Researcher: The target is an archaeal amino acid-binding ACT domain protein: MDECIITQLSIFVNNEPGRLAAVAKTLEDCKVNMKACNLAESTEFGILRAIVDDPDAAAERLTAKGVIVKKTELVGVKISDVPGSLYRPAAALGEAGVNIEYGYAFTGKDVEGLLMRVDDPAKAVDVLKKAGLELIKGSEI

The starting antibody Fv, with heavy (HC) and light (LC) chains each numbered sequentially: VH: EVQLQQSGAELVKPGASVKISCKASGYDFTSTNMNWVKQSRGKSLEWIGYIKVSTGKINYNQRFKGKATLTVDKSSSTAYIQLNSLTSEDSAVYYCARPKGKSHPGLEYWGQGTSVTVSS VL: DIVMTQTTSSLSASLGDRVTISCRASQDIQDILNWYQQKPDGTVKLLLYYADLLSSGVPSRFSGSGSGTDYSLTISNLEPEDIATYYCQQNYDKQKTFGGGTKLEIK

Modelled complex:
């Protein structure tokens, strides 16, 4: 298992009034602790993207409650607070032909950076390491 | 067991209307929406729309507004599609289909299909 | 409307082969994509939803992959029952659309 692959939960949310509250209640009932989240919406459905403790166990508990959830692989790069720190990872991935589907900031107690969904996570890890960039490890989340 | 039983094949003349039924059994009919899908001979599947059984609210494919009318009869657990002003281009197999549950993105259960042939 | 493109309309393969069927969306659909199997008798079955989750009773030799605009269905160890037409379908937008289909024939 690649230690630089970060697991996100991707939770399907239907397009009904109260839908997010219902999912949030299910997360509470399943004792899922969210460290970060992002809601991506379409006109028909939404996707709650969540970084959680023990994502394998959380996904199992949520699935048992009828929640449509999957685990999504992300790659995280540590980003310093200086100009251009986003350019290097974006350029390295672009030159290697790795597409960034989306990304969002993550700020934890011991680590911060950019979490990205890419079309080829294993290739992205290799490319970013070869470019000298420091990756966020799953154990650091 | 969930079942969707559609009415039989229809042979109709141009300009007429036809109404196809889809009788649901084995579940709470009001718990999900009901979708309709068209397939012309040798062609792809084409989504017509869905009706939320509980409220009667409809989401039509824009290409079928004015052509298709979706209704439900809760007392008989039956969904209907009515096709108006039929032309040869309306000749197709028509399916009813529903998702596994209210929150499910895929159409898990399908009727057997109803063939409509429009000929002079 | 979101256009779903299956560039391969027909595909021929041998029993036991692995085949991959491609589907491209005209915009990002955030994995909200389904795969359907239609047998020659017209029977339609949901194979995969949310890009890669197996529907109930679907064998694990079926798998899905992809993200954004590009998605694939892979069938490993082809069996005679896999003779069918395969459709992708986006459920991201209120205007649901299907791909043109890929007919799989087994030699």
């Amino acid at each position: 298992m690649d230690e630089c692959i970060i697991t996100q939960l991707s939770i399907f949310v239907n397009n009904e009034p109260g839908r997010l509250a219902a999912v949030a209640k299910t997360l509470e009932d399943c004792k899922v602790n969210m460290k970060a989240c992002n809601l991506a919406e379409s006109t028909e459905f939404g996707i709650l993207r969540a970084i959680v403790d023990d994502p394998d166990a959380a996904a199992e508990r949520l699935t048992a409650k009828g929640v449509i959830v999957k685990k999504t692989e992300l790659v995280g790069v540590k980003i310093s607070d200086v100009p251009g720190s986003l350019y290097r990872p974006a350029a390295a991935l672009g030159e290697a032909g790795v597409n960034i589907e989306y990304g969002y900031a993550f700020t934890g107690k011991d680590v911060e950076g950019l979490l990205m969904r890419v079309d080829d996570p294993a290739k992205a890890v290799d490319v970013l390491k070869k470019a000298g960039l420091e990756l966020i490890k799953g154990s650091e989340i | 067991e969930v079942q969707l039983q559609q009415s039989g094949a229809e042979l109709v003349k141009p300009g007429a209307s036809v109404k196809i039924s889809c009788k649901a059994s084995g579940y709470d009919f009001t718990s999900t929406n009901m979708n309709w899908v068209k397939q012309s001979r040798g062609k792809s599947l084409e989504w017509i729309g869905y009706i939320k059984v509980s409220t009667g609210k409809i989401n039509y494919n824009q290409r079928f507004k004015g052509k298709a009318t979706l209704t439900v009869d809760k007392s008989s657990s039956t969904a209907y599609i009515q096709l108006n002003s039929l032309t040869s281009e309306d000749s197709a197999v028509y399916y009813c289909a529903r998702p596994k549950g209210k929150s499910h993105p895929g159409l898990e259960y399908w009727g057997q299909g109803t063939s409509v042939t429009v000929s002079s | 409307d979101i256009v779903m493109t299956q560039t391969t309309s027909s595909l021929s393969a041998s029993l036991g082969d692995r085949v991959t069927i491609s589907c491209r969306a005209s915009q990002d659909i955030q994995d909200i994509l389904n795969w359907y199997q239609q047998k020659p008798d017209g029977t339609v079955k949901l194979l995969l939803y949310y890009a890669d989750l197996l529907s109930s009773g679907v064998p694990s030799r079926f798998s899905g992959s992809g993200s954004g605009t590009d998605y694939s269905l892979t069938i490993s160890n082809l069996e005679p029952e896999d003779i069918a037409t395969y459709y992708c379908q986006q459920n991201y937008d209120k205007q649901k659309t299907f791909g043109g289909g890929t007919k799989l024939e087994i030699k």

Modeller: None of these binders has been made or tested, so structures and outcomes alike are computed rather than measured.

Researcher: Would HC H104V with LC Y92R be a stronger or a weaker candidate for binding?

Modeller: Much weaker, the prediction says. In the parent sequence, HC H104 in CDR-H3 rests against target I68, while LC Y92 in CDR-L3 lies against target S42 and hydrogen-bonds to it through the backbone. The mutant has no reliable pose, so neither change can be singled out.

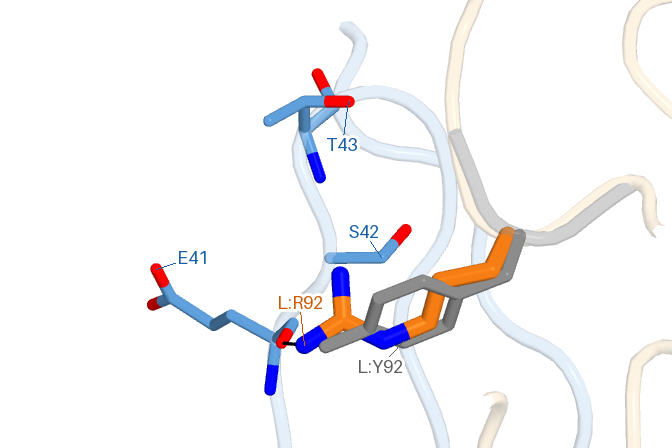
LC Y92R near target E41, S42 and T43, with the old side chain gray, the new one orange and target residues blue. In every panel, a dashed line is a polar contact in that particular model; the description keeps to bonds found in a majority of the models.

Researcher: Would you expect LC A51K/Y92H to loosen the hold on the target?

Modeller: Yes, the predicted hold loosens greatly. LC A51 in CDR-L2 only grazes target K70, and a lysine there might bring like charges together. Histidine also replaces the tyrosine beside target S42. Without a dependable pose, the cause stays uncertain.

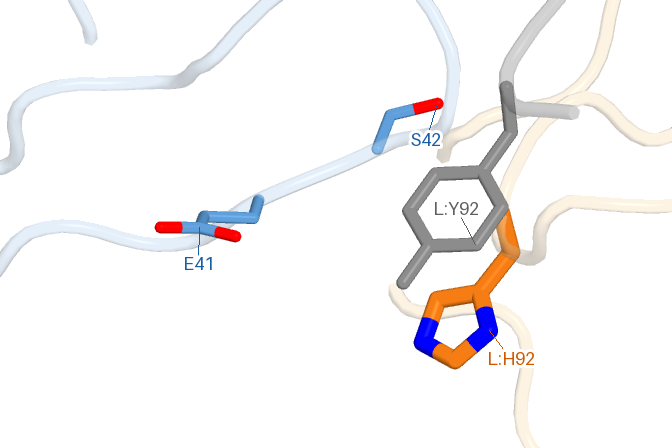
LC Y92H beside target E41 and S42.

Researcher: What does LC D31N/D93G do to the interaction?

Modeller: It loosens the modelled interaction severely, leaving no trustworthy pose. LC D31 in CDR-L1 forms salt bridges with target K70 and R117, which neutral asparagine cannot replace. LC D93 hydrogen-bonds to target T43, and glycine removes that side chain while making CDR-L3 more flexible. Either could matter.

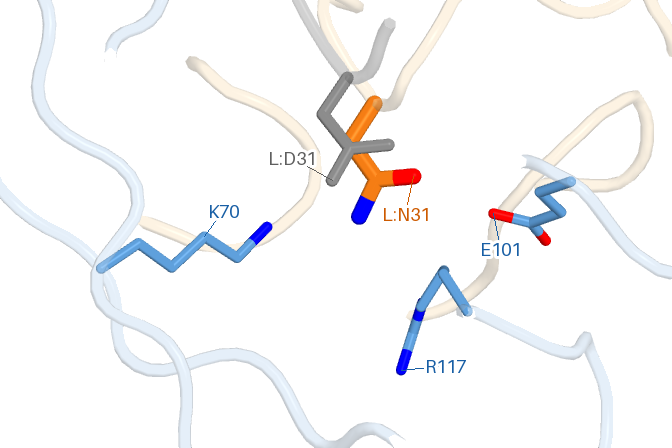
LC D31N with target K70, E101 and R117.

Researcher: Does LC Y92T/D93Q sacrifice binding strength?

Modeller: Yes, predicted strength falls. LC T92 retains the backbone bond to target S42 but not the packing, and LC Q93 merely brushes the loop where aspartate bonded to target T43. LC Y50 gains contact with target I68, apparently too little to compensate.

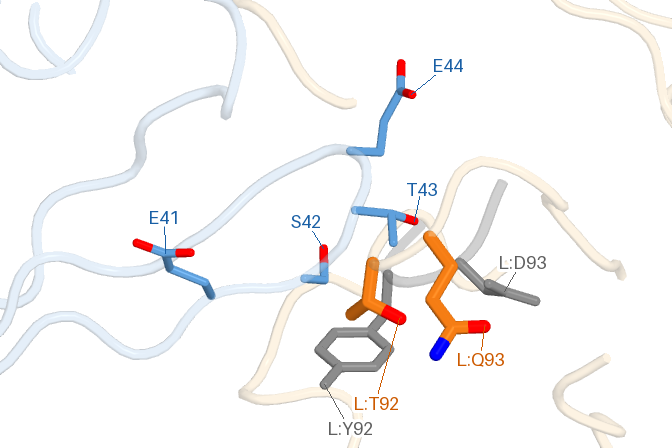
LC Y92T/D93Q along target E41, S42, T43 and E44.

Researcher: Relative to the parent sequence, would HC P105L with LC D93K raise or lower binding?

Modeller: Neither; predicted binding is about the same, and the parent sequence stays. HC L105 keeps proline's contact with target F12 and also reaches I68, a greasy pair suited to leucine. However, LC K93 gives up the bond to target T43, and those from HC Y50 to target E44 and LC Q30 to target R49 disappear. Gains and losses may cancel.

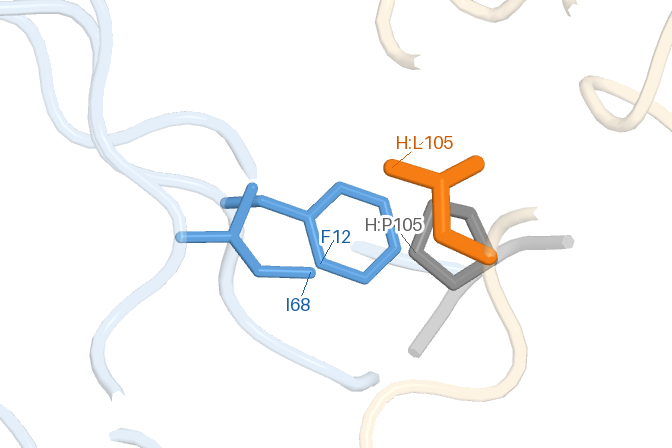
HC P105L beside target F12 and I68.

Researcher: Would you keep LC Q30R/Y49F or drop it?

Modeller: Drop it; predicted binding suffers. LC Q30 in CDR-L1 hydrogen-bonds to target R49, whereas arginine puts a positive charge beside that positive residue. Repulsion plausibly outweighs the closer packing of framework residue LC F49 against target I68.

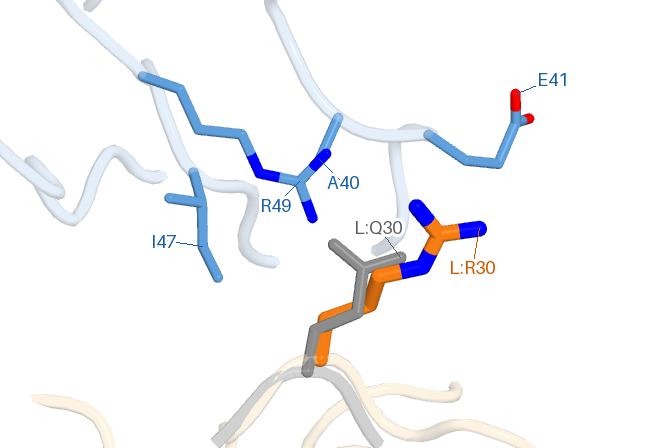
LC Q30R among target A40, E41, I47 and R49.

Researcher: Is HC I58T/H104N a stronger or a weaker candidate?

Modeller: Stronger, by prediction, and it becomes the parent sequence. HC 58 in CDR-H2 has no persistent target contact as either residue, and HC N104 rests on target I68 just as histidine does. The contacts don't explain the gain.

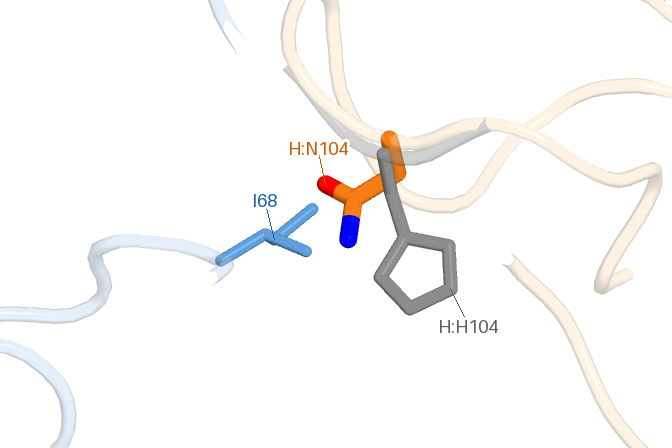
HC H104N next to target I68.

Researcher: Should HC S103D with LC Y92D loosen the hold?

Modeller: No, the predicted hold is about unchanged, so neither change is adopted here. HC S103 in CDR-H3 hydrogen-bonds to target N14. Aspartate bonds to that residue's backbone, nestles against target V13 and forms a salt bridge with R19 on a target helix, while HC K102 gains a backbone bond to target N14. LC D92 still bonds to target S42 but loses tyrosine's packing. The richer CDR-H3 contacts bring no net gain in this pairing.

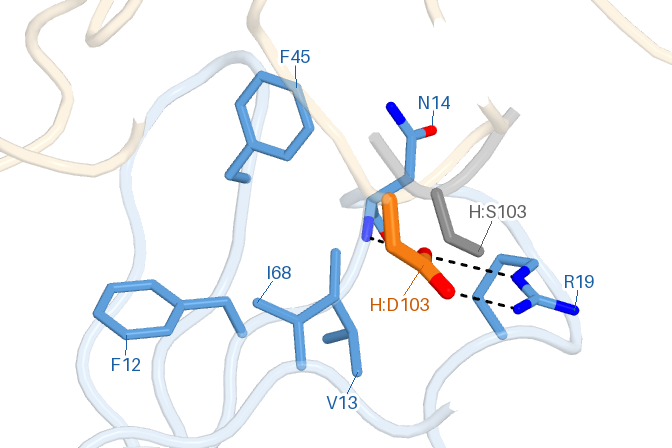
HC S103D with target F12, V13, N14, R19, F45 and I68.

Researcher: What happens to the interaction with HC S103D/P105S?

Modeller: It loosens sharply in the prediction. Here HC D103 contacts target N14 without the salt bridge to R19. HC S105 loses proline's packing on target F12 and scarcely reaches I68. Since the mutant with leucine there holds up, I infer that HC 105 favors a nonpolar side chain.

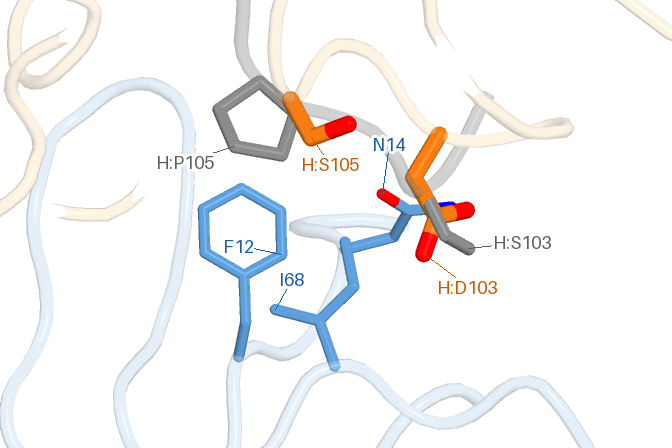
HC S103D/P105S near target F12, N14 and I68.

Researcher: Does HC S103D with LC N91S cost binding strength?

Modeller: No, predicted strength improves, and this becomes the parent sequence. HC D103 again engages target V13, the N14 backbone and R19, with HC K102 bonding to target N14. LC 91 in CDR-L3 only skims the target near F45 as either residue, but neighboring LC Y92 gains a backbone-to-backbone bond with target T43. The smaller serine may let the loop settle. With three different outcomes for HC S103D, its partner evidently matters.

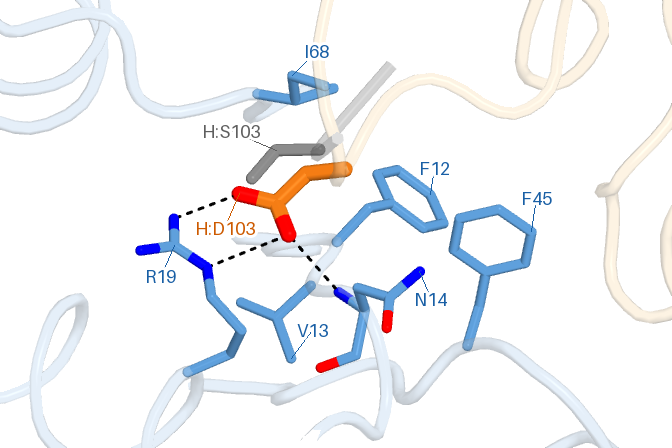
HC S103D amid target F12, V13, N14, R19, F45 and I68.

Researcher: Would HC D103E with LC Y92G raise or lower binding?

Modeller: Lower it, the prediction suggests. HC E103 hydrogen-bonds to target N14 but loses V13 and the R19 salt bridge, so the same charge on a longer side chain seems to fit less well. LC G92 keeps the backbone bond to target S42, but neither the packing nor the bonding to T43. Both changes may contribute.

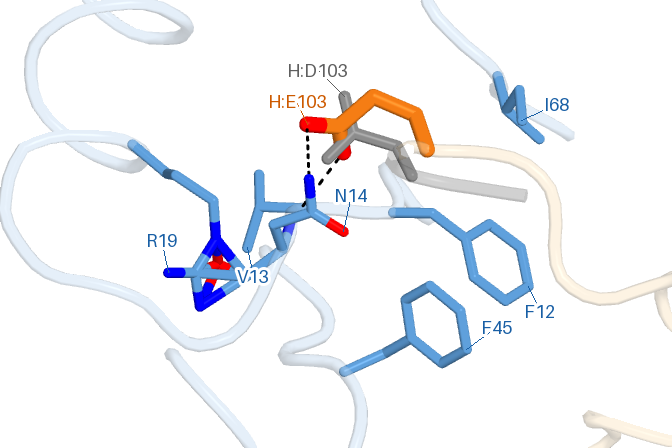
HC D103E with target F12, V13, N14, R19, F45 and I68.

Researcher: Keep or drop LC Y92S/K94S?

Modeller: Either way; predicted binding hardly shifts, so the parent sequence stands. LC S92 maintains backbone bonds with target S42 and T43, suggesting that the tyrosine ring is dispensable. LC S94 loses lysine's backbone bond to target T43, and LC Q30 lets go of target R49, with little apparent cost.

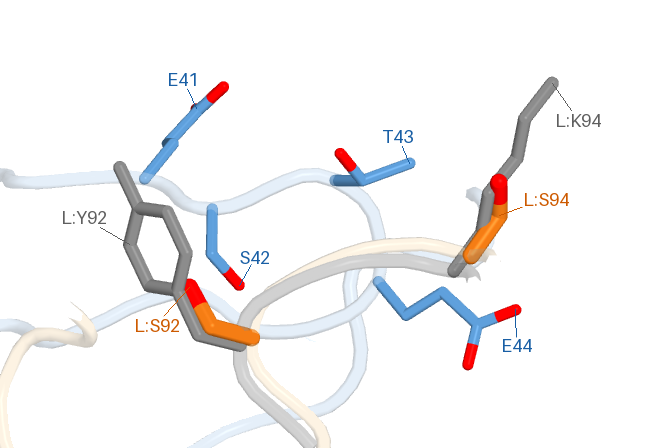
LC Y92S/K94S along target E41, S42, T43 and E44.

Researcher: Does HC D103W with LC Q30F make a stronger or a weaker candidate?

Modeller: A far weaker one, as modelled, with no credible pose. Tryptophan is bulky and cannot supply aspartate's charge opposite target R19, and phenylalanine cannot make glutamine's hydrogen bond to target R49. Both exchange polar contacts for large rings, and their effects can't be separated.

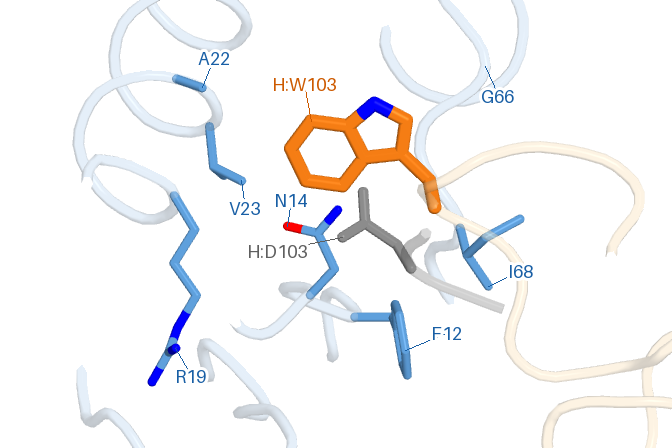
HC D103W near target F12, N14, R19, A22, V23, G66 and I68.

Researcher: Would you expect LC S91L/Y92S to loosen the hold?

Modeller: Yes, it is predicted to loosen. LC L91 makes little more contact than serine, and LC S92 now loses the backbone bonds to target S42 and T43. HC Y50 also parts from target E44, and HC K102 nears the like-charged target R19. Because LC S92 keeps its bonds in the earlier mutant, I suspect the bulkier leucine displaces the loop.

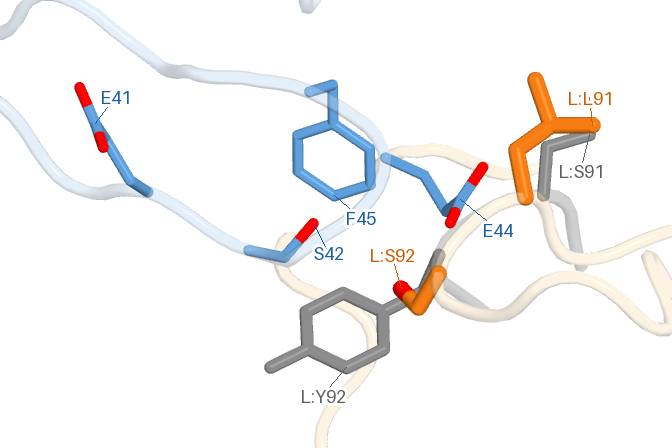
LC S91L/Y92S beside target E41, S42, E44 and F45.

Researcher: What does HC D103P with LC D93H do to the interaction?

Modeller: It weakens the computed interaction. HC P103 touches target F12, V13, F45 and I68, but gives up the N14 bond and R19 salt bridge, and HC K102 loses target N14 too. LC 93 only brushes target T43 before and after. Broader nonpolar contact appears a poor substitute for the polar network.

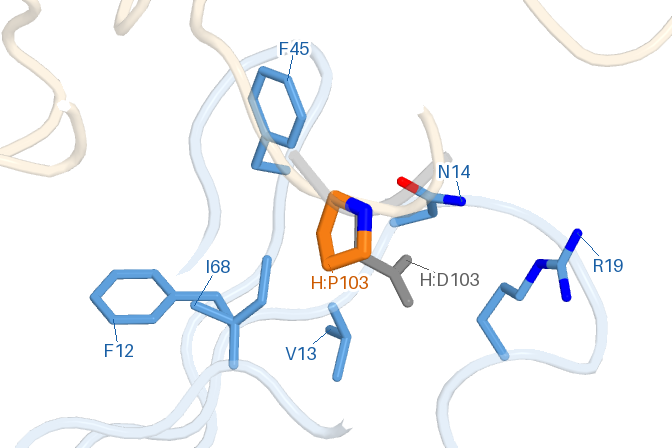
HC D103P among target F12, V13, N14, R19, F45 and I68.

Researcher: Is binding strength sacrificed by HC N59Q with LC I32L?

Modeller: Yes, predicted strength drops heavily. HC 59 in CDR-H2 makes no lasting target contact either way. In CDR-L1, LC L32 keeps isoleucine's contact with target F45 and adds F12. Elsewhere, packing is lost between HC Y50 and target E44, HC D103 and target V13, and LC S67 and target E101. That suggests a subtle shift in fit, but hardly explains so large a drop.

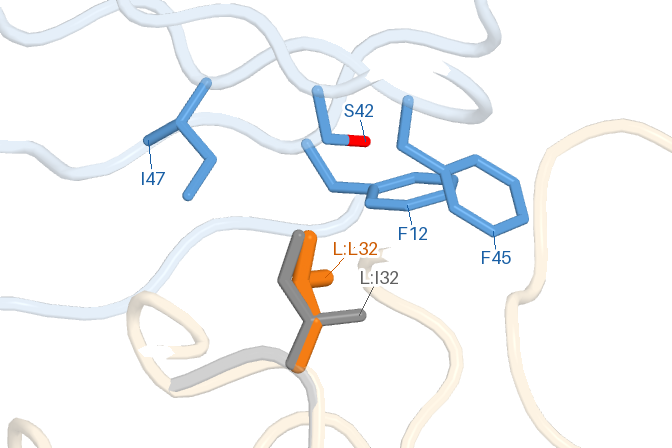
LC I32L with target F12, S42, F45 and I47.

Researcher: Would HC V53P with LC Y92D be expected to raise or lower binding?

Modeller: Raise it, according to the prediction, and both changes carry forward. HC 53 has no steady target contact before or after, though proline might stiffen CDR-H2. LC D92 sheds the packing on target S42 yet preserves the backbone bonds to S42 and T43. LC Q30 trades target R49 for a bond to the target's E41 backbone and packing against I47. Neither change can claim the gain alone.

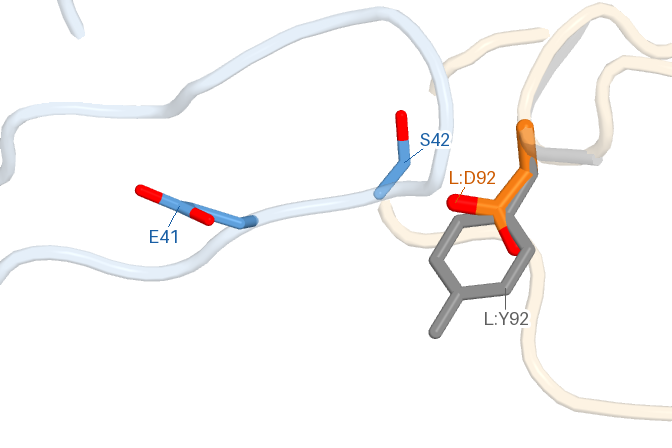
LC Y92D beside target E41 and S42.

Researcher: Which design is best overall?

Modeller: That one, combining HC V53P/I58T/S103D/H104N and LC N91S/Y92D. It has a confidently modelled interface and is predicted to bind far better than the start: VH: EVQLQQSGAELVKPGASVKISCKASGYDFTSTNMNWVKQSRGKSLEWIGYIKPSTGKTNYNQRFKGKATLTVDKSSSTAYIQLNSLTSEDSAVYYCARPKGKDNPGLEYWGQGTSVTVSS VL: DIVMTQTTSSLSASLGDRVTISCRASQDIQDILNWYQQKPDGTVKLLLYYADLLSSGVPSRFSGSGSGTDYSLTISNLEPEDIATYYCQQSDDKQKTFGGGTKLEIK

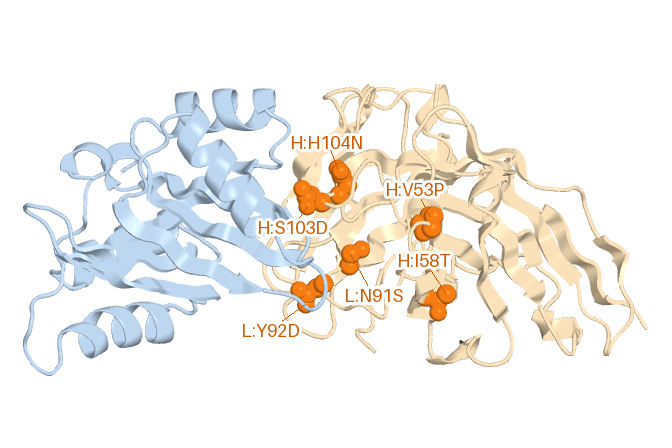
The final complex, with the target pale blue, the binder pale orange and side chains that differ from the start as orange spheres.

Researcher: What does this target want from a binder?

Modeller: The predictions favor well-placed complementary charges. A short acidic side chain at HC 103 meets target R19 and the N14 backbone. Acidic LC D31 and D52 meet target K70, with LC D31 also reaching target R117. Lysines at HC 52 and 102 pair with target E16, while LC K96 and the hydrogen-bonding HC Y50 engage target E44.

They also favor nonpolar packing on the target's F12, F45 and I68 patch, supplied by HC P105 and LC I32, Y49 and Y50. The target's S42 and T43 loop is held largely through the CDR-L3 backbone, which seems to suit a small residue at LC 91 and tolerates aspartate or serine at LC 92.

Because the changes come in pairs, the cautions are inferences. The predictions argue against positive charge at LC 30 near target R49, neutralizing LC D31, bulk at LC 91, serine at HC 105, and longer or nonpolar replacements for HC D103. Even a swap as mild as LC I32L deserves care.